# Changes to a nanobody against a Bacteroidota DUF2750 protein

The nanobody covered a mostly helical surface on a DUF2750 domain-containing protein from Bacteroidota, spanning an acid-rich stretch and the C-terminal helix.

Target sequence: MKITNKEIEAVSQLEAFQRYEYFIKRVADSEKMYTLVDENGTFAIADIENSAVLSVWSASEFAEENVVDEWRSFSVKEITLEEFEEEIIDMIEKNNWVMNVFSIKGKSGFIVDINEFAKDLSIEMQKYH

Starting nanobody: QVQLVESGGGSVQAGGSLRLSCAASGNTFSIKIVGWFRQAPGKEREGVAALRTGSGTTYYADSVKGRFTVSLDNAKNTVYLQMNSLKPEDTALYYCAATFLTGAGGALRADKYQYWGQGTQVTVSA

Folding the sequences together gives this model.
């Protein structure tokens, strides 16, 4: 919403871990992240190497670039950090999902388990105060 | 870092009440949940109550529901545990703990908490 096409292009040239670091910084600041859901509100879950993954992005613009092919009928859903803490982390753990952070067309995101993701995000949030 | 200091422990007769306090200082912005844990001699540490600092959502162990209440005073950066209808089984060393992100299922799990106080003793006489 507030990001430019130049920023989108620049971030899209980064490697997966660099995109992950960008994601963490943006989400620590905005306290929101974005994923894809179907018409019933069910999260888009992919299967990578026998792991079910939940894909997330730092802005709706990045998530919308992934509404293509098998995901073309999905829509972008904003997840506030509060919703993530209260509902989504438990869902991730219960279903043994892994995070797929900031995938882009033709490249997977950074694959990280929920405990490491939560730790990294929390550490980044400390830097703002 | 975050420092946590408990106070308010002591001895009380069964049926009595105590209020524990946990004062937080340091870089508290990143703290998303504060929990109370207890450990009796010969037992594992167990989660008692927890509170999310943002939403105010609370979590309680079944053994204390209806008797204990956790609350937050944002102005003082202090979390309280009001313990009513105390039983001898509540006798334990009580710890305040705090951490970043964890889900509801982790709210009472000690392995999810990063910062810990030194503990305050609660003794309940029959």

All structures were computed, and each effect on binding was judged from the predicted interface rather than measured. Residues are numbered sequentially along each chain, without an antibody numbering scheme.

In the starting model, CDR1 lay against target E85, Q126 and H129, while R52, S55 and T57 of CDR2 converged on target E86. In CDR3, F100 and L101 rested on the C-terminal helix, the backbone of A104 and G105 hydrogen-bonded to target D90, and K112 paired with target E93. Each design was compared with its parent sequence, the best one up to that point.

## T102S

T102S in CDR3 was predicted to impair binding. The threonine had only grazed target E85 and I89, yet with serine the nanobody could not be placed reliably. The lost methyl group may have helped shape the loop.

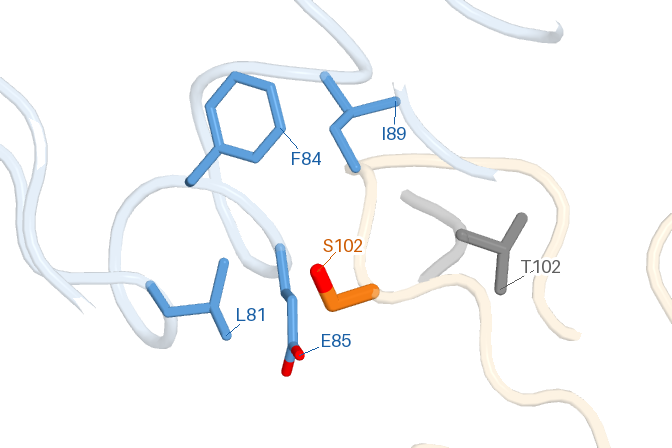
T102S laid onto the parent's pose, with the old side chain gray, the new one orange, and target L81, F84, E85 and I89 blue. These views use one predicted model apiece and draw its polar contacts as dashes; the text counts only contacts that most of the models share.

## T102G

The T102G design scored below the parent sequence. Glycine removed the side chain that had brushed target E85 and I89, and the binding mode became uncertain, possibly because the loop was more flexible.

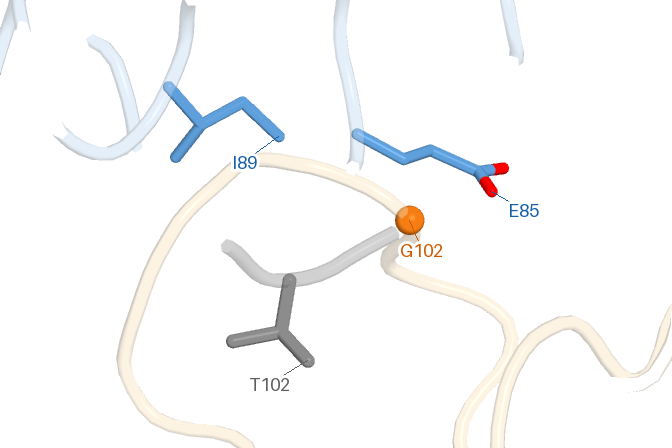
T102G laid onto the parent's pose, beside target E85 and I89.

## K32R

The calculation favored K32R in CDR1, and the change was carried forward. Lysine had simply rested against target E85, whereas arginine formed salt bridges with target E31 and E85 and lay against L81 and E85. Its broad guanidinium group probably suited this acidic spot. Binder F100 also gained contacts with target L81, L121 and M125.

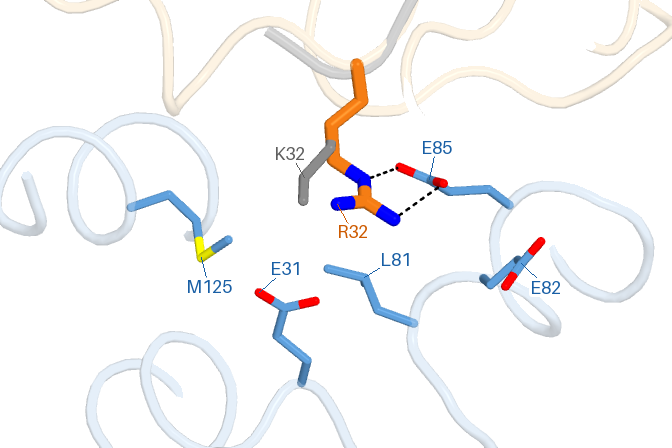
K32R among target E31, L81, E82, E85 and M125.

## S55D

S55D in CDR2 was predicted to destabilize the complex severely. Serine had hydrogen-bonded to target E86, and the aspartate design yielded no dependable arrangement of the two proteins. Repulsion between neighboring carboxylates was a likely cause.

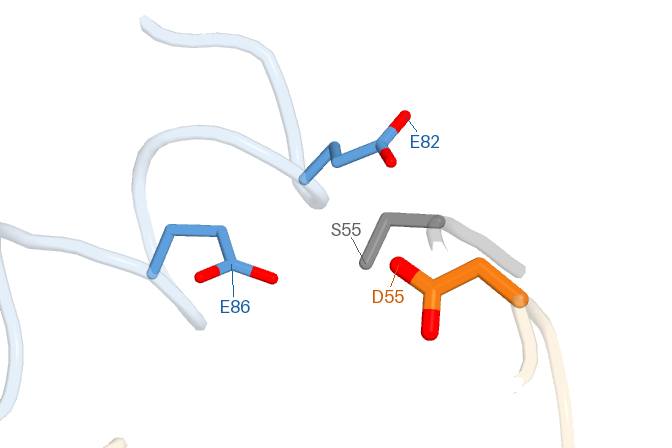
S55D near target E82 and E86.

## A104F

With A104F in CDR3, the design scored far below the parent sequence. Alanine had bonded to target D90 through its backbone, and with phenylalanine the docking was uncertain. A main chain lying so close to the target may have left little room for a ring.

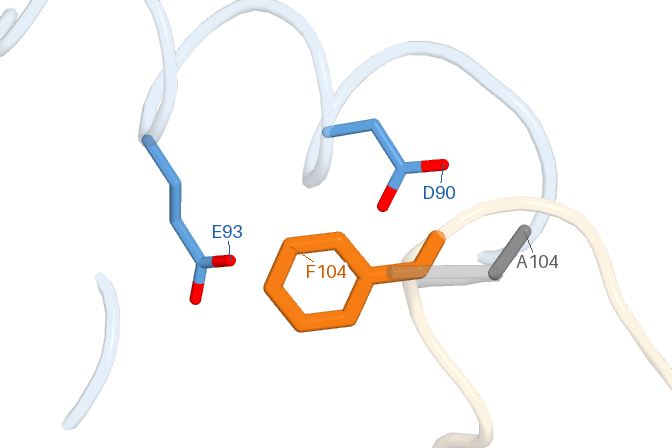
A104F with target D90 and E93.

## F29M

F29M in CDR1 left predicted binding essentially unchanged and was not kept. In this parent sequence the phenylalanine had no consistent target contact, and methionine only skimmed target M125, so there seemed little to lose or gain.

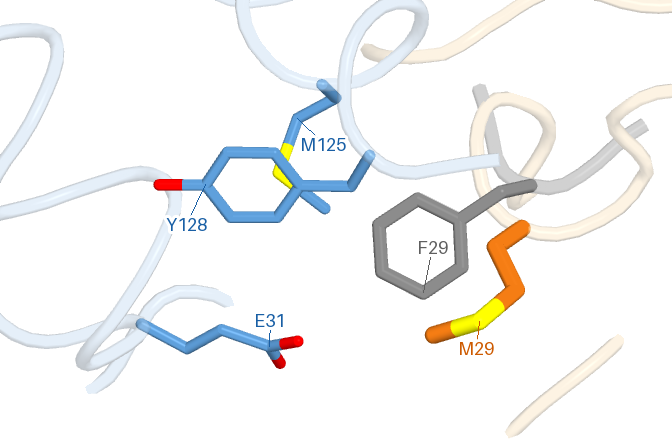
F29M alongside target E31, M125 and Y128.

## L101R

L101R in CDR3 was strongly disfavored by the calculation. Leucine had nestled against target F84, E85, I89 and A118, and the arginine design could not be positioned with confidence. Despite the acids nearby, this patch was largely hydrophobic, and burying a long, charged side chain there was probably costly.

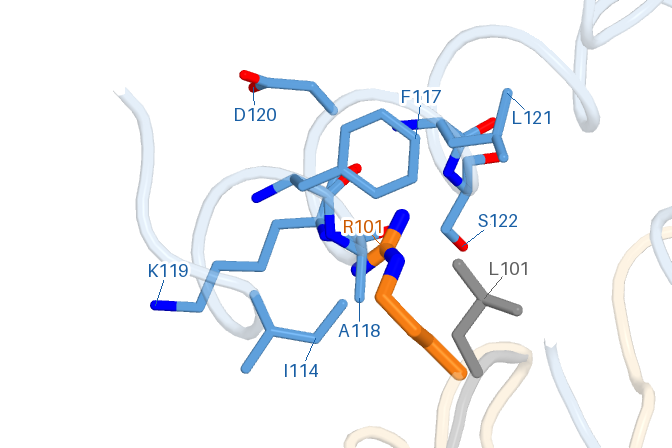
L101R laid onto the parent's pose, near target I114, F117, A118, L121 and S122.

## I33A

I33A in CDR1 was predicted to stabilize the complex greatly, and it joined K32R in the parent sequence. Neither isoleucine nor alanine touched the target consistently, so direct contacts did not explain the gain.

The neighboring contacts did change. Binder S30 now met target I123, and binder R32 lay against target S122 and M125, giving up its E31 salt bridge and L81 contact. Binder N27 lost a hydrogen bond to the backbone of target Q126. The smaller side chain may have let CDR1 settle differently against the C-terminal helix.

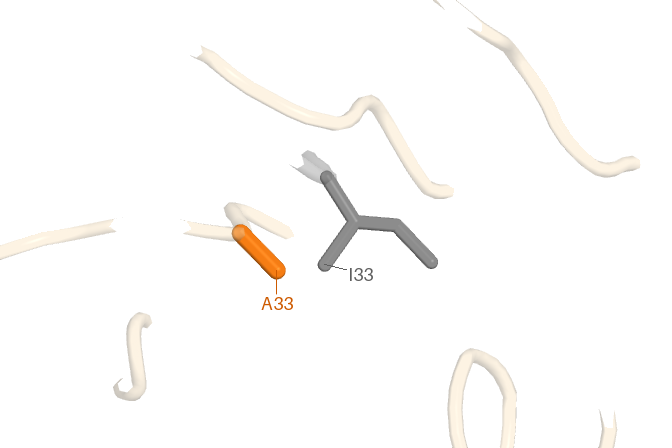
I33A, with no target residue near enough to be drawn.

## F29Y

The F29Y design scored below the parent sequence. Phenylalanine by now rested on target Q126, and tyrosine kept that contact while also reaching target H129. The contacts offered no clear reason for the decline, and phenylalanine stayed.

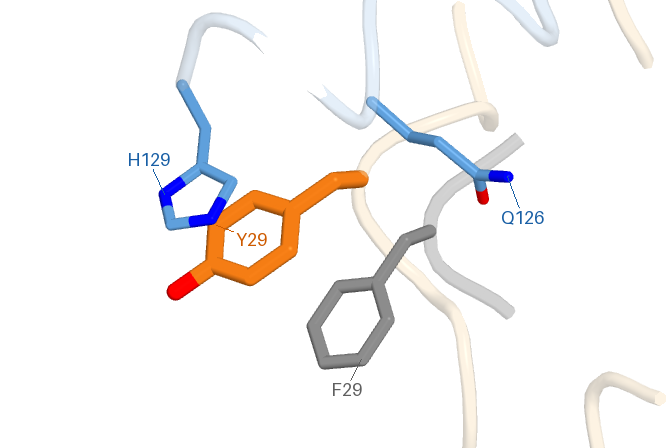
F29Y beside target Q126 and H129.

## T102L

T102L was predicted to impair binding substantially. Where threonine had lightly touched target E85 and I89, leucine made a backbone hydrogen bond to E85, and the nanobody shifted. Binder N27 reached target H129, and binder S30 and R32 bonded to target E31. However, S30 left target I123, and R32 lost its salt bridge with target E85 and its contact with S122. The larger side chain may have pushed the nanobody out of a better fit.

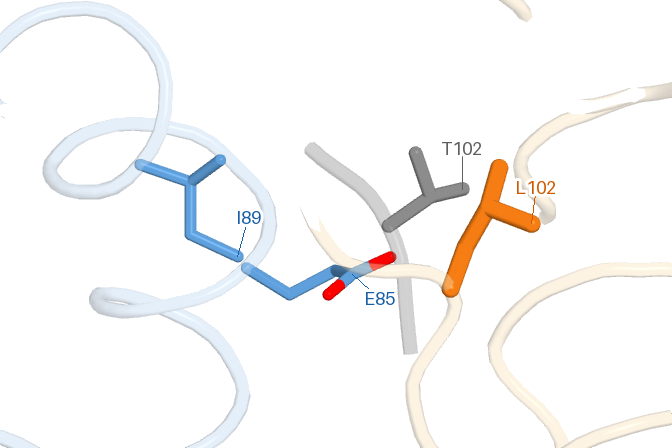
T102L next to target E85 and I89.

## F100E

The calculation heavily disfavored F100E in CDR3. The ring had lain across target K119 and S122, and glutamate kept only the S122 contact. Binder T57 and A104 gained hydrogen bonds to target E86 and D90, respectively, but CDR1 lost its contacts with target I123 and S122. The site appeared to prefer a broad nonpolar surface to a negative charge, even beside a lysine.

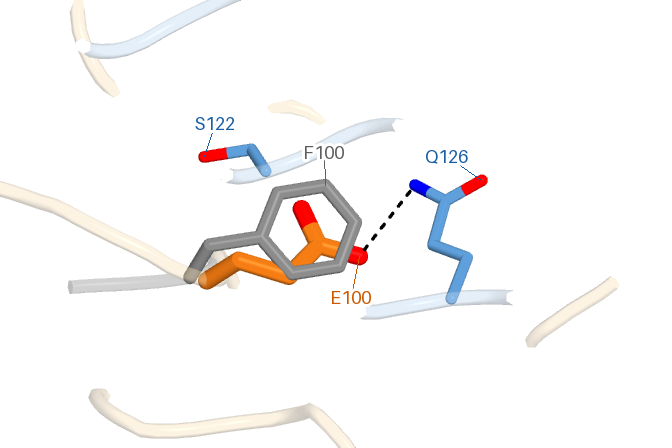
F100E with target S122 and Q126, the parent nanobody laid onto the new pose.

## Y59M

Y59M in CDR2 put the design far below the parent sequence in the calculation. Tyrosine had hydrogen-bonded to target E86, while methionine made no lasting contact. Binder R52 gained packing against target E86 and binder A104 a backbone bond to target D90, but R52 lost its salt bridge with target E85, and binder R32 left target S122 and M125. The tyrosine hydroxyl plausibly helped anchor the wider interface.

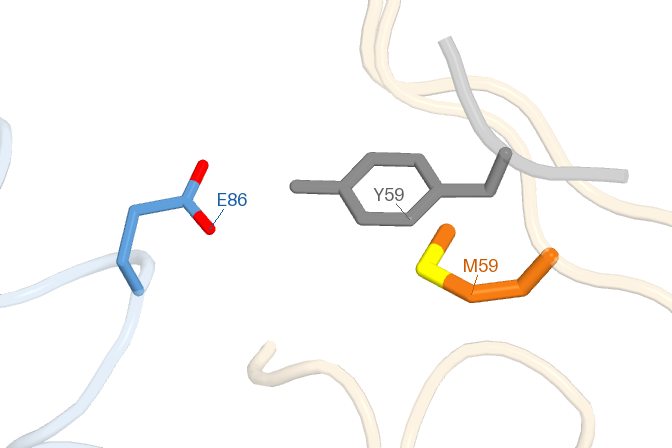
Y59M near target E86.

## R32F

R32F was predicted to destabilize the complex markedly. Arginine had paired with target E85 and lain along S122 and M125, whereas phenylalanine found no stable partner. The nanobody moved: binder L101 traded target L81 for I89, binder S30 left target I123, and binder Y59 lost its bond to target E86. Removing the charge probably released an anchor.

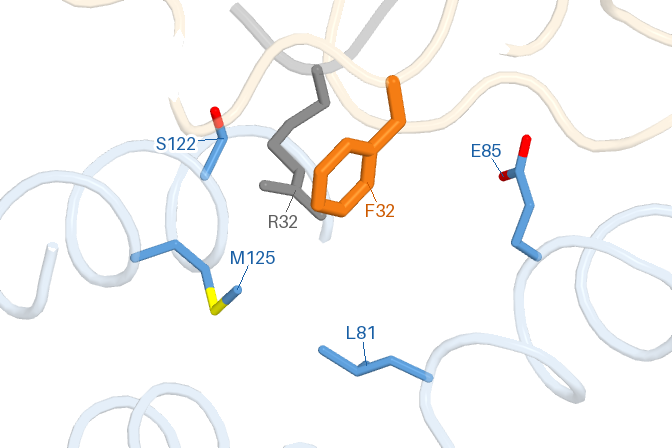
R32F amid target L81, E85, S122 and M125.

## R32K

R32K, which restored the original lysine while retaining A33, scored far below the parent sequence. In place of arginine's contacts with target E85, S122 and M125, there was no trustworthy model of the complex. Positive charge alone seemed insufficient, suggesting that arginine's reach and hydrogen-bonding geometry mattered too.

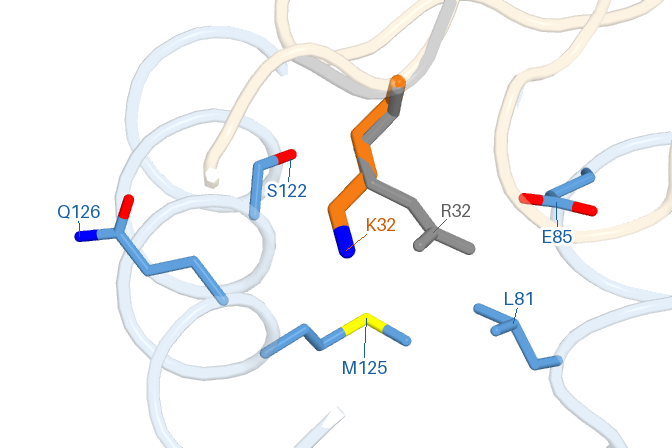
R32K laid onto the parent's pose, with target L81, E85, S122, M125 and Q126.

## T102V

T102V was predicted to improve binding and entered the parent sequence. Valine grazed target E85 and I89 just as threonine had, so the contacts did not account for the gain. It kept threonine's size and β-branching, a combination that serine, glycine and leucine all lacked. Replacing the hydroxyl with a methyl may have suited the neighborhood of target I89 while preserving the loop's shape.

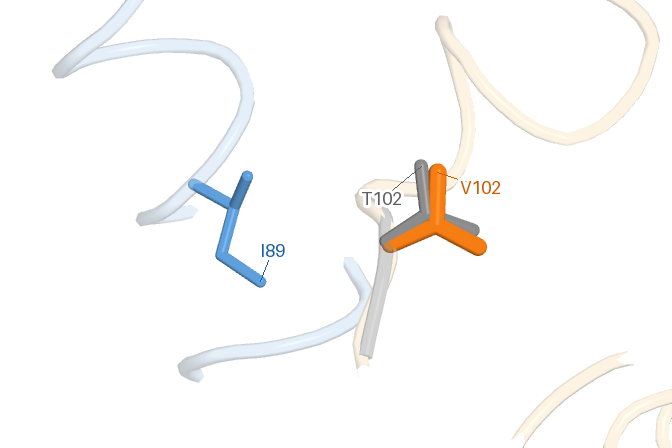
T102V beside target I89.

## R32Y

R32Y was strongly disfavored by the calculation. Tyrosine kept the packing against target S122 and M125, but not arginine's salt bridge with target E85 or its hydrogen bond to H129. Binder S30 and L101 also lost contact with target I123 and A118, respectively. Packing alone apparently could not replace the polar interactions.

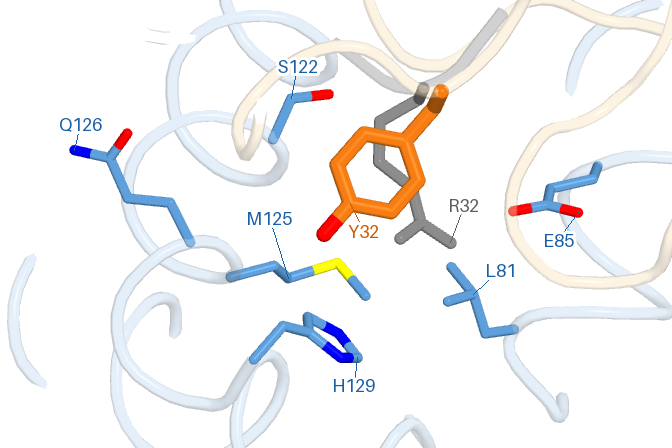
R32Y among target L81, E85, S122, M125, Q126 and H129.

## K32R, I33A and T102V together

The best design carried K32R, I33A and T102V. It scored far above the starting nanobody, and its interface was predicted with confidence.

Final sequence: QVQLVESGGGSVQAGGSLRLSCAASGNTFSIRAVGWFRQAPGKEREGVAALRTGSGTTYYADSVKGRFTVSLDNAKNTVYLQMNSLKPEDTALYYCAATFLVGAGGALRADKYQYWGQGTQVTVSA

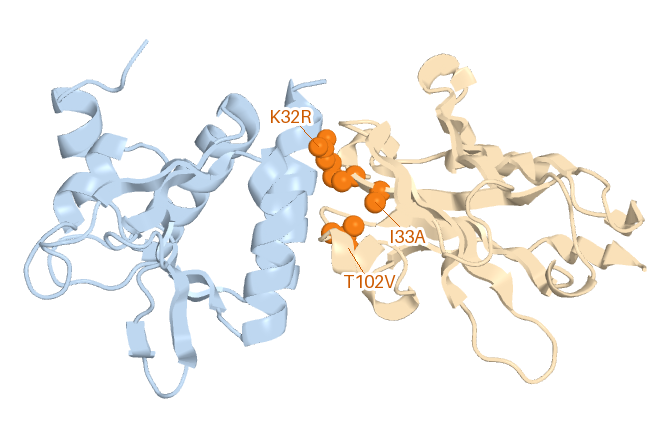
The final complex, with the target pale blue, the nanobody pale orange, and the side chains changed by K32R, I33A and T102V as orange spheres.

The predictions favored a binder that met target E85 and E86 with arginines and hydrogen-bond donors. Binder R32 paired with E85 while lying along the C-terminal helix, Y59 bonded to E86, and R52 bridged to both. Binder K112 paired with target E93, although neither it nor R52 was varied.

In CDR3, they favored nonpolar side chains: phenylalanine at 100 against target K119 and S122, leucine at 101 among target L81, A118 and L121, and a compact, β-branched valine at 102. Alanine was preferred to the larger residue compared with it at both 33 and 104, the latter where the loop's backbone met the target.

The calculations argued against lysine or aromatic residues at binder position 32, an acid at 55 or 100, arginine at 101, methionine at 59 and tyrosine at 29. They also disfavored a bulky ring at 104, and side chains smaller or longer than threonine and valine at 102.